# Designing a minibinder against Turicibacter dihydrofolate reductase

A helical tyrosine is the landmark of this site on dihydrofolate reductase from Turicibacter, offering both an aromatic face and a hydroxyl. The enzyme makes tetrahydrofolate, and its partner here was a 64-residue minibinder. Every structure and binding outcome below is an in silico prediction from a model, not a measurement.

Target sequence: MISLIVAFDRHQLIGSKNRLPWHYKEDLAYFKQTTMGHDILMGRQTFESILSYQNKPLPNRHHYVLTTTTNYDYEEVTVLANWKTIIQNYPKEKELFIIGGRSVYEQILPYADRLYITHIDQVFEGDTYFPTIDWNEWVCMKEYLSGELRFAVYERMS

Starting binder: MDELEEELEELVEDDEEKREAAERFLKRLEEGDIGSASFIAFWNFEEDDEVYGAAEELIEEYAR

Here is the predicted structure of the unmutated complex.
Amino acid sequence: MISLIVAFDRHQLIGSKNRLPWHYKEDLAYFKQTTMGHDILMGRQTFESILSYQNKPLPNRHHYVLTTTTNYDYEEVTVLANWKTIIQNYPKEKELFIIGGRSVYEQILPYADRLYITHIDQVFEGDTYFPTIDWNEWVCMKEYLSGELRFAVYERMS
Amino acid sequence: MDELEEELEELVEDDEEKREAAERFLKRLEEGDIGSASFIAFWNFEEDDEVYGAAEELIEEYAR
């Protein structure tokens, strides 16, 4: 199972100058709960942001970090030069979460089976956007509304 | 603000990891990076109601 997890505003904004323009505690809790005990895959910039916040990888998750230029000495981190082998060979009974950034989302979105989207009913200023989604390919399986947030899970129709 | 920051620092003074996280948290708040500060507070303090409550008060003050 290949899943993308993301929060974005009304215009699909996901960041500004490598920062999040919002601070929703419930979305942080949703991310933690949803990815707990699962593998996560990200670009180098996203991983470096996590390190800058935490001084270590996130607990209870194995990190696959896409980079050709850097190595990391953590037991819970595996460096990959490319994403194709892991995506093509990932066990169907397990769930891999793609957590960003934009380039990684854009490259893997065509192969994703599931989207976990937190829709933020606001407009923020920023410079980084989630790639275009062809909504004709996706069915909303469930959603939960809380304040400005709509937590939706979509599955690919094919 | 100084009073809220001192309260947080006092609550975490005996826990090296939380003390270091509070330092990163306060630095991000001072830089105006509320999103990063919120991330740090959640991942490092959320299981300790007193510490997390103090951090949330600071986030609210800086977000106004």
């Amino acid at each position: 199972m290949i899943s993308l997890i993301v929060a974005f505003d009304r215009h699909q904004l996901i960041g500004s100058k490598n920062r999040l323009p919002w601070h929703y505690k419930e979305d942080l809790a949703y991310f933690k709960q949803t990815t707990m005990g699962h593998d996560i895959l990200m670009g180098r910039q996203t991983f470096e942001s996590i390190l800058s916040y935490q001084n270590k990888p996130l607990p209870n998750r194995h990190h696959y970090v896409l980079t050709t230029t850097t190595n990391y000495d953590y037991e819970e981190v595996t460096v990959l030069a490319n994403w194709k082998t892991i995506i093509q060979n990932y066990p169907k009974e397990k769930e891999l979460f793609i957590i960003g950034g934009r380039s990684v989302y854009e490259q893997i979105l065509p192969y994703a089976d599931r989207l976990y989207i937190t829709h933020i009913d606001q407009v923020f200023e920023g410079d980084t956007y989630f790639p275009t989604i062809d909504w004709n390919e996706w069915v909303c399986m469930k959603e939960y509304l809380s304040g400005e947030l709509r937590f939706a899970v979509y599955e690919r129709m094919s | 603000m100084d009073e809220l920051e001192e309260e947080l620092e006092e609550l975490v003074e005996d826990d090296e990891e939380k003390r270091e996280a509070a330092e990163r948290f306060l630095k991000r708040l001072e830089e105006g990076d509320i999103g990063s500060a919120s991330f740090i507070a959640f991942w490092n303090f959320e299981e300790d109601d007193e510490v997390y409550g103090a951090a949330e008060e600071l986030i609210e003050e800086y977000a106004r």

That tyrosine, target Tyr53, lay against the binder's second and third helices. Each design applied swaps to the incumbent, the best binder so far, and was compared with it. Residues belong to the binder unless marked as the target's.

## p.Arg24Phe, p.Gly35Pro, p.Asn44Asp and p.Tyr52Gln

The predicted binding call for these swaps was greatly weakened relative to the incumbent, with no reliable placement on the target. Arg24 had hydrogen-bonded to the backbone of target Tyr53, which phenylalanine's ring cannot do. Asn44 had bonded to target Gln54, and Tyr52 had rested against target Lys25. Proline might also have distorted helix 3.

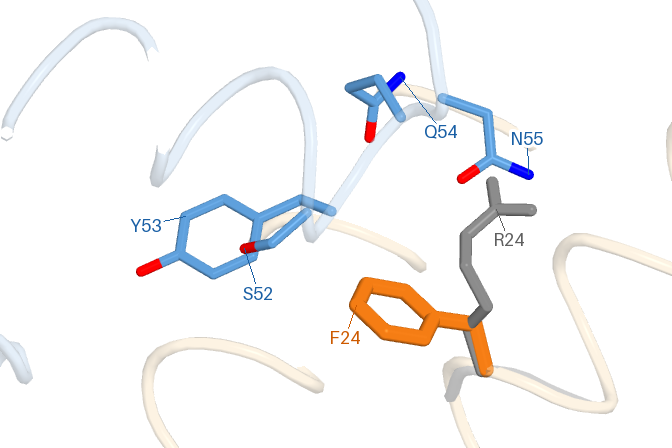
p.Arg24Phe overlaid on the earlier pose near target Ser52 to Asn55, with the old side chain gray, the new orange and target residues blue. Here and below, any dashes link polar atoms that lie close in one sampled model; only those that persist from model to model count as bonds in the text.

## p.Ile34Leu, p.Phe42Ala, p.Trp43Tyr and p.Glu56Arg

On a quick computed pass, this set seemed to hurt binding badly, and the docking was uncertain. Ile34 had touched target His23. Phe42 had covered target Leu28, Ala29 and Lys32, while Trp43 had reached target Phe31, Leu58, Pro59 and their neighbors. Smaller side chains plausibly left gaps, and Arg56 reversed the charge that had paired with target Lys25.

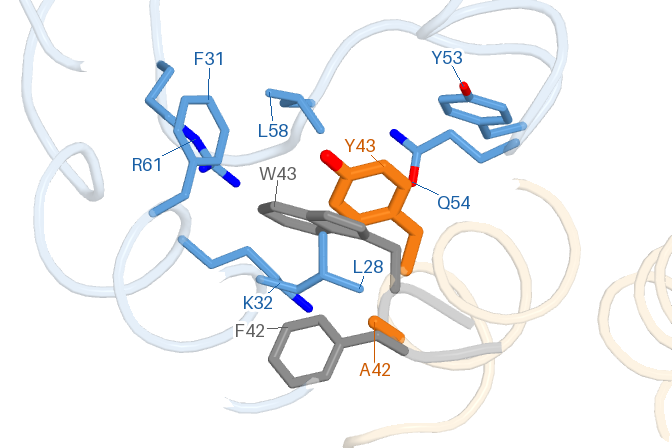
p.Trp43Tyr and p.Phe42Ala near target Leu28, Phe31, Lys32 and Leu58.

## p.Ser36Ala

For the p.Ser36Ala variant, predicted affinity rose, and it became the incumbent. In helix 3, Ser36 had both touched and hydrogen-bonded to target Tyr53. Alanine kept only the nonpolar contact. Its helix-forming tendency and the lower cost of burying it may have outweighed the lost bond.

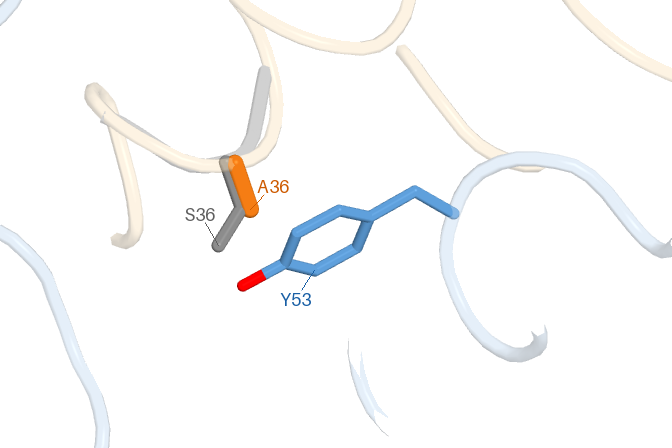
p.Ser36Ala beside target Tyr53.

## p.Arg24Asn, p.Gly35Ala, p.Ile40Ala and p.Phe42Tyr

The model suggested that this combination left affinity far lower than before. Ala35 gained contact with target Leu20, and Tyr42 kept phenylalanine's partners. However, Asn24 retained only its backbone bond to target Tyr53, Ala40 merely grazed that ring, and Arg28 left it. Thinner coverage of the tyrosine was a plausible cause.

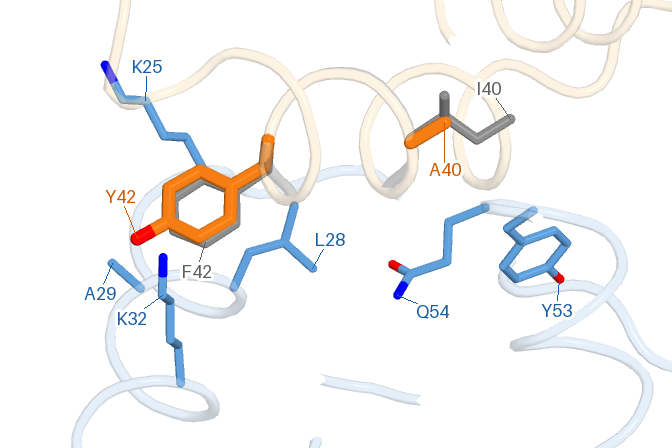
p.Phe42Tyr and p.Ile40Ala near target Leu28, Lys32 and Tyr53.

## p.Asp15Asn

The model said p.Asp15Asn left the interface about as strong as before, so the incumbent stayed. Neither residue at this loop position made lasting contact with the target, which probably explains why removing the charge mattered little.

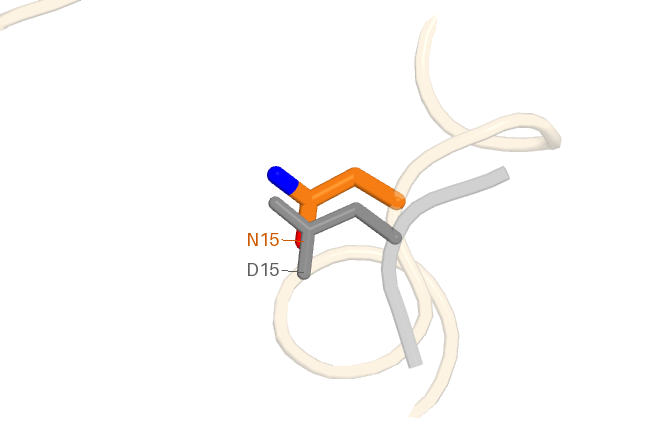
p.Asp15Asn, with no target residue close enough to draw.

## p.Ile40Phe

Predicted affinity following p.Ile40Phe turned out much lower, and the model could not settle on a bound arrangement. Ile40, in helix 3, had nestled against target Tyr53. A longer, rigid ring probably did not fit that space, despite being hydrophobic too.

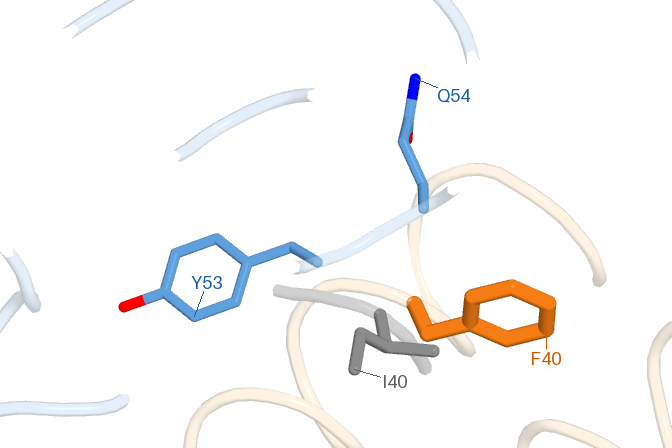
p.Ile40Phe beside target Tyr53 and Gln54.

## p.Ala36Val

For p.Ala36Val, the computed call was essentially unchanged, and alanine was retained. Valine kept the contact with target Tyr53 and also reached target Arg19 and Leu20. The extra contact brought no predicted gain, perhaps because branched valine suits a helix less well.

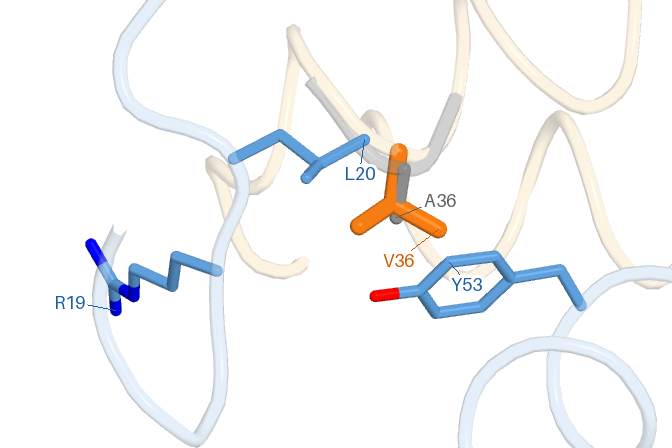
p.Ala36Val among target Arg19, Leu20 and Tyr53.

## p.Met1Pro, p.Glu23Lys, p.Gly35Ala and p.Glu46Asp

A computed pass indicated that these swaps helped binding, and all four entered the incumbent. Gly35 had only skimmed target Leu20, Trp22 and His23, whereas Ala35 settled against that leucine and may have steadied helix 3. Asp46 preserved the loop's salt bridge to target Lys32. Positions 1 and 23 had no persistent target contact before or after. No swap was tested alone, so the credit belonged to the group.

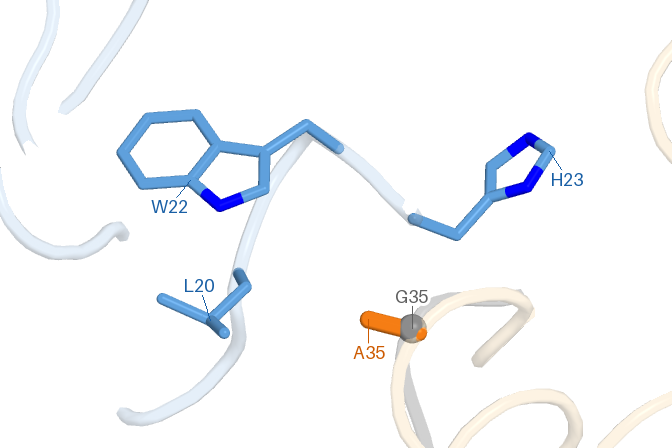
p.Gly35Ala near target Leu20, Trp22 and His23.

## p.Ala36Val, p.Ser38Gln, p.Tyr52Arg and p.Glu56Arg

For this variant, predicted affinity fell steeply, and no dependable complex emerged. Valine at 36 had been tolerated earlier, and Ser38 had only brushed target His23 and Leu28. Tyr52 and Glu56 had both engaged target Lys25 from helix 4, so arginines there may have repelled the lysine.

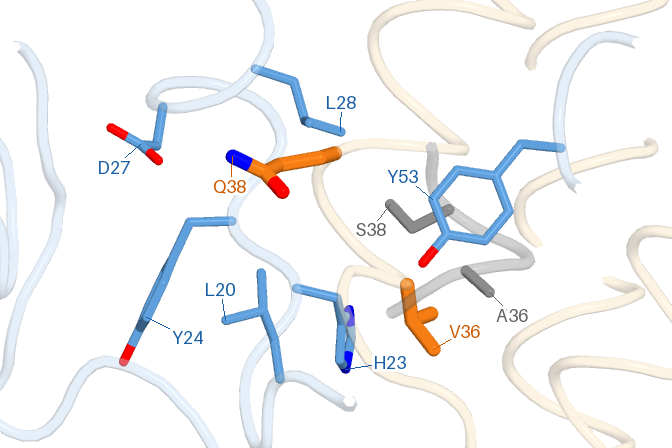
p.Ser38Gln and p.Ala36Val overlaid on the earlier pose near target His23, Leu28 and Tyr53.

## p.Pro1Met, p.Ala36Ser, p.Ser38Phe and p.Asp46Glu

The model put affinity after these swaps far below the incumbent's. Met1 stayed clear of the target, Ser36 touched target Tyr53 without a hydrogen bond, and Glu46 still paired with target Lys32. Phe38 spread across target His23, Tyr24, Lys25 and Leu28, while Glu56 lost its bridge to that lysine. The new ring may have crowded it.

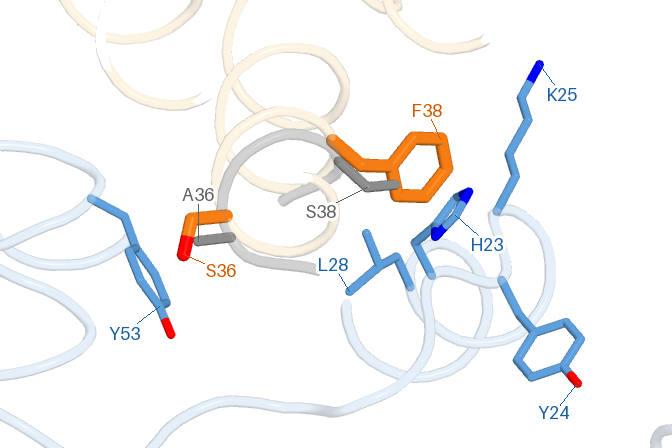
p.Ser38Phe and p.Ala36Ser near target His23, Lys25, Leu28 and Tyr53.

## p.Ala35Val, p.Phe39Leu, p.Phe42Leu and p.Asp46Leu

According to the model, this set greatly weakened the interface, and the binder shifted position. Val35 moved from target Leu20 to His23, Leu39 lost target Gln54 and Leu58, and Leu42 abandoned target Leu28, Ala29 and Lys32. Leu46 could not form the old salt bridge. Losing both rings and a charge together probably loosened the anchoring.

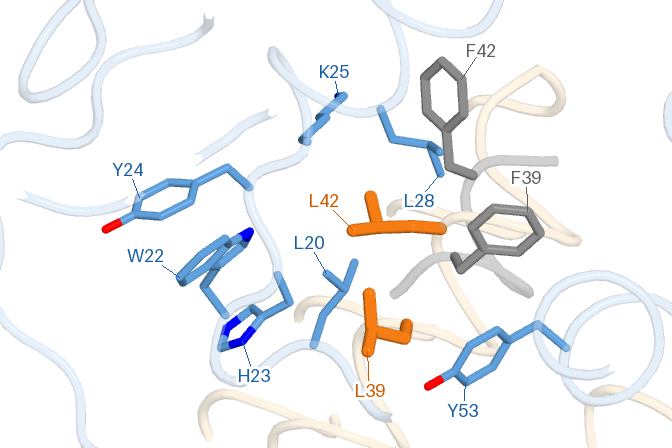
p.Phe39Leu and p.Phe42Leu near target Leu20, His23, Lys25 and Tyr53.

## p.Phe39Tyr, p.Phe42Trp, p.Trp43Tyr and p.Glu56Val

Modelled affinity following these swaps turned out far lower, with the binder's position unresolved. Positions 39, 42 and 43 stayed aromatic but changed size or polarity, possibly spoiling their fit between target Leu28 and Leu58. Val56 also lacked the charge to pair with target Lys25.

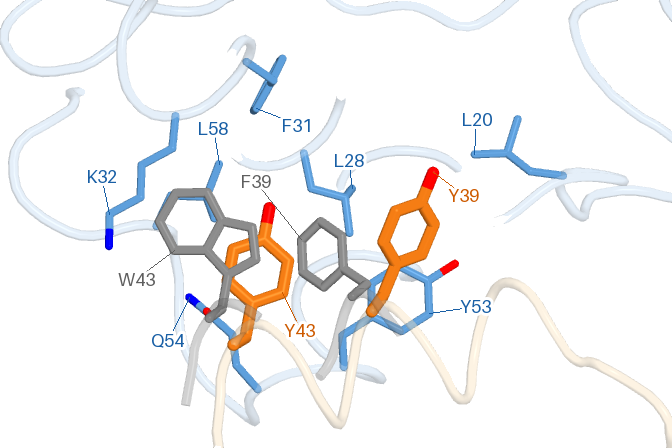
p.Trp43Tyr and p.Phe39Tyr near target Phe31, Tyr53 and Leu58.

## p.Arg24Ile

The predicted call for p.Arg24Ile was sharply weakened binding. From helix 2, isoleucine still touched target Gln54 and Asn55 but lost both the contact and the backbone bond with target Tyr53. Arg28 rearranged, and Asp33 drew back from target Arg19. The position appeared to need arginine's reach together with its hydrogen-bonding tip.

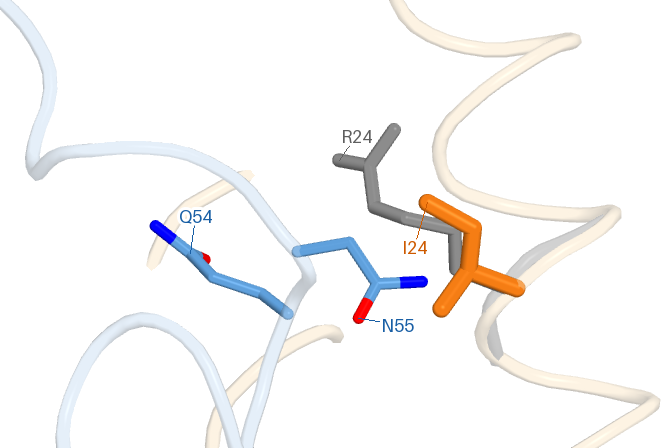
p.Arg24Ile near target Gln54 and Asn55, with the old binder overlaid on the new pose.

## p.Ala36Ser

In the computed comparison, p.Ala36Ser seemed to hurt binding. Serine restored the hydrogen bond to target Tyr53, yet alanine remained the choice. This mirrored the earlier result and suggested that the bond did not repay the cost of a polar group here.

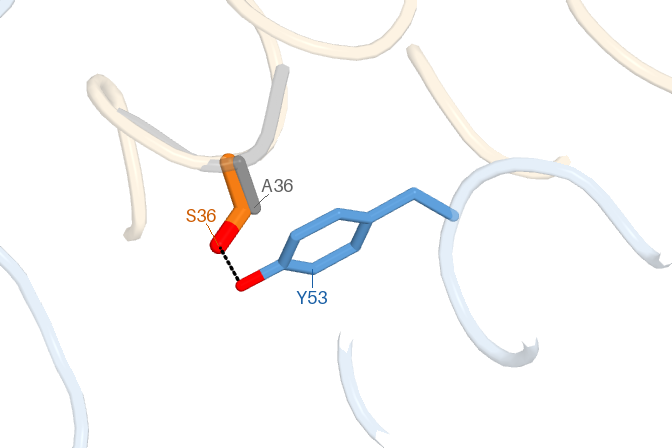
p.Ala36Ser beside target Tyr53.

## p.Lys18Tyr, p.Arg28Lys, p.Ser38Phe and p.Trp43Phe

For this variant, expected affinity dropped heavily. Position 18 remained off the interface, and Phe38 again leaned on target His23, Lys25 and Leu28. Lys28 lost arginine's hydrogen bond to target Ser52. Phe43 kept target Phe31, Lys32 and Leu58 but fell short of target Gln54, Pro59 and Arg61, and the Asp46 salt bridge disappeared. Any of these losses could have contributed.

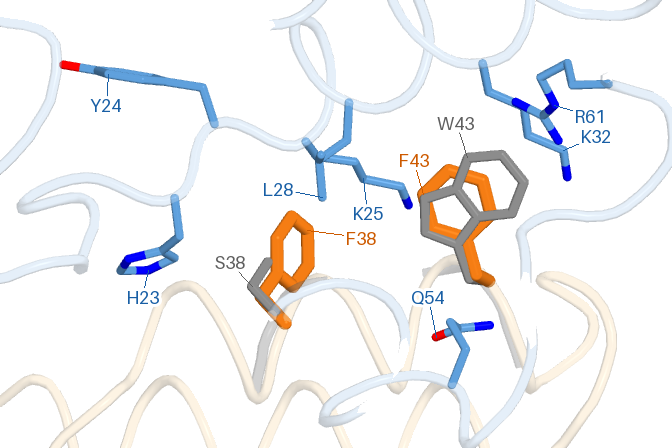
p.Trp43Phe and p.Ser38Phe near target His23, Lys25, Lys32 and Arg61.

## p.Arg24Met, p.Glu31Asp, p.Asp33Asn and p.Asn44Leu

The model suggested that these swaps left affinity far lower, without a trustworthy binding mode. Glu31 had only grazed target Arg19, but Asp33 had formed a salt bridge with it, which neutral asparagine cannot. Met24 and Leu44 likewise lacked the groups that had bonded to target Tyr53 and Gln54.

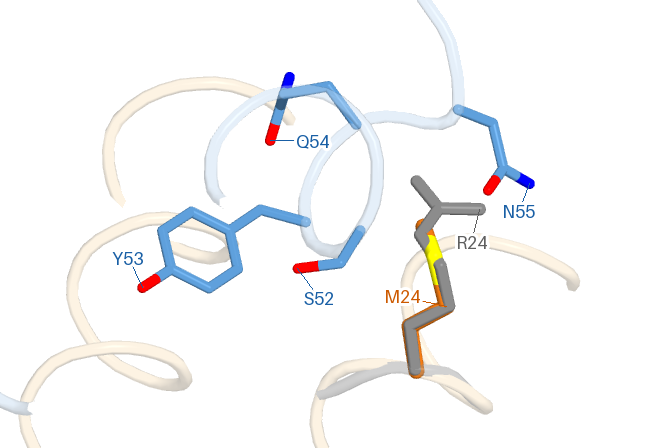
p.Arg24Met overlaid on the earlier pose near target Ser52 to Asn55.

## p.Glu31Ser

The model said p.Glu31Ser left interface strength roughly intact, and the swap was not kept. Both side chains in helix 2 barely reached target Arg19, so the charge probably contributed little. Trp43 lost contact with target Gln54 at no evident cost.

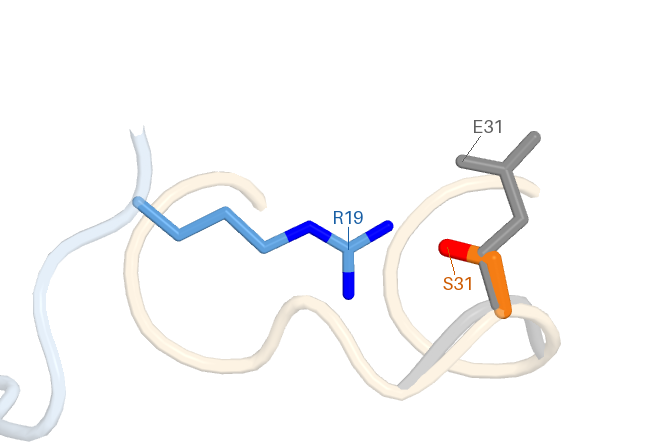
p.Glu31Ser near target Arg19.

## p.Phe42Arg

Predicted affinity following p.Phe42Arg turned out about unchanged, so the incumbent stood. Arginine kept the contacts with target Leu28, Ala29 and Lys32 and bonded to the backbone of target Lys25, although Tyr52 left that lysine. Its long carbon stem apparently substituted for the ring.

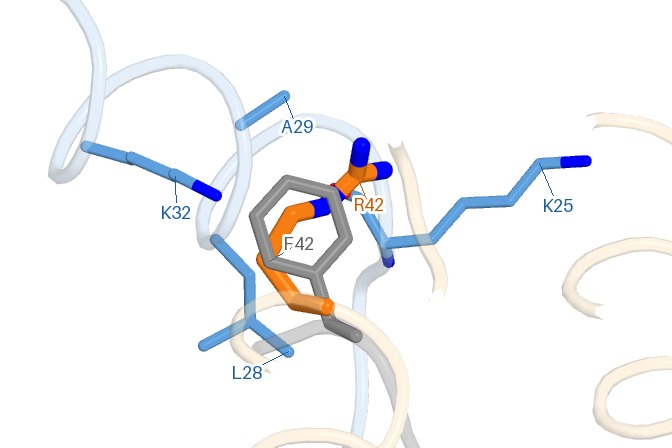
p.Phe42Arg beside target Lys25, Leu28, Ala29 and Lys32.

## What this target wants

The best design carried p.Met1Pro, p.Glu23Lys, p.Gly35Ala, p.Ser36Ala and p.Glu46Asp. It was predicted to bind far better than the start, with a confidently modelled interface.

Final binder: PDELEEELEELVEDDEEKREAAKRFLKRLEEGDIAAASFIAFWNFDEDDEVYGAAEELIEEYAR

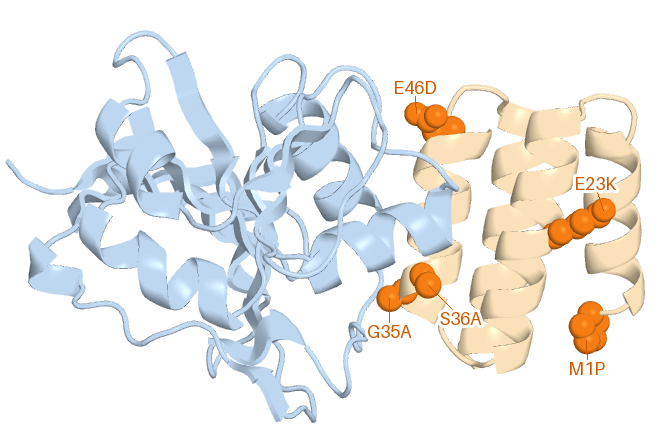
The final complex, with the target pale blue, the binder pale orange and side chains that differ from the start as orange spheres.

The predictions favored a close fit around target Tyr53: a long hydrogen-bonding arginine at 24, isoleucine at 40, and a small nonpolar residue, alanine or valine, at 36. Isolated swaps argued against Ile24, Phe40 and Ser36. Position 42 accepted phenylalanine or arginine, while 15 and 31 tolerated losing their charge.

With evidence only from combined swaps, the predictions also favored keeping Phe39 and Trp43 against the hydrophobic surface around target Leu58, Ala35 against target Leu20, and Arg28 and Asn44 as hydrogen-bond partners. They favored acidic side chains at 33, 46 and 56, facing target Arg19, Lys32 and Lys25 respectively. On the same weaker evidence, they counseled avoiding bulk at 38, a smaller ring at 43 and positive charge at 56.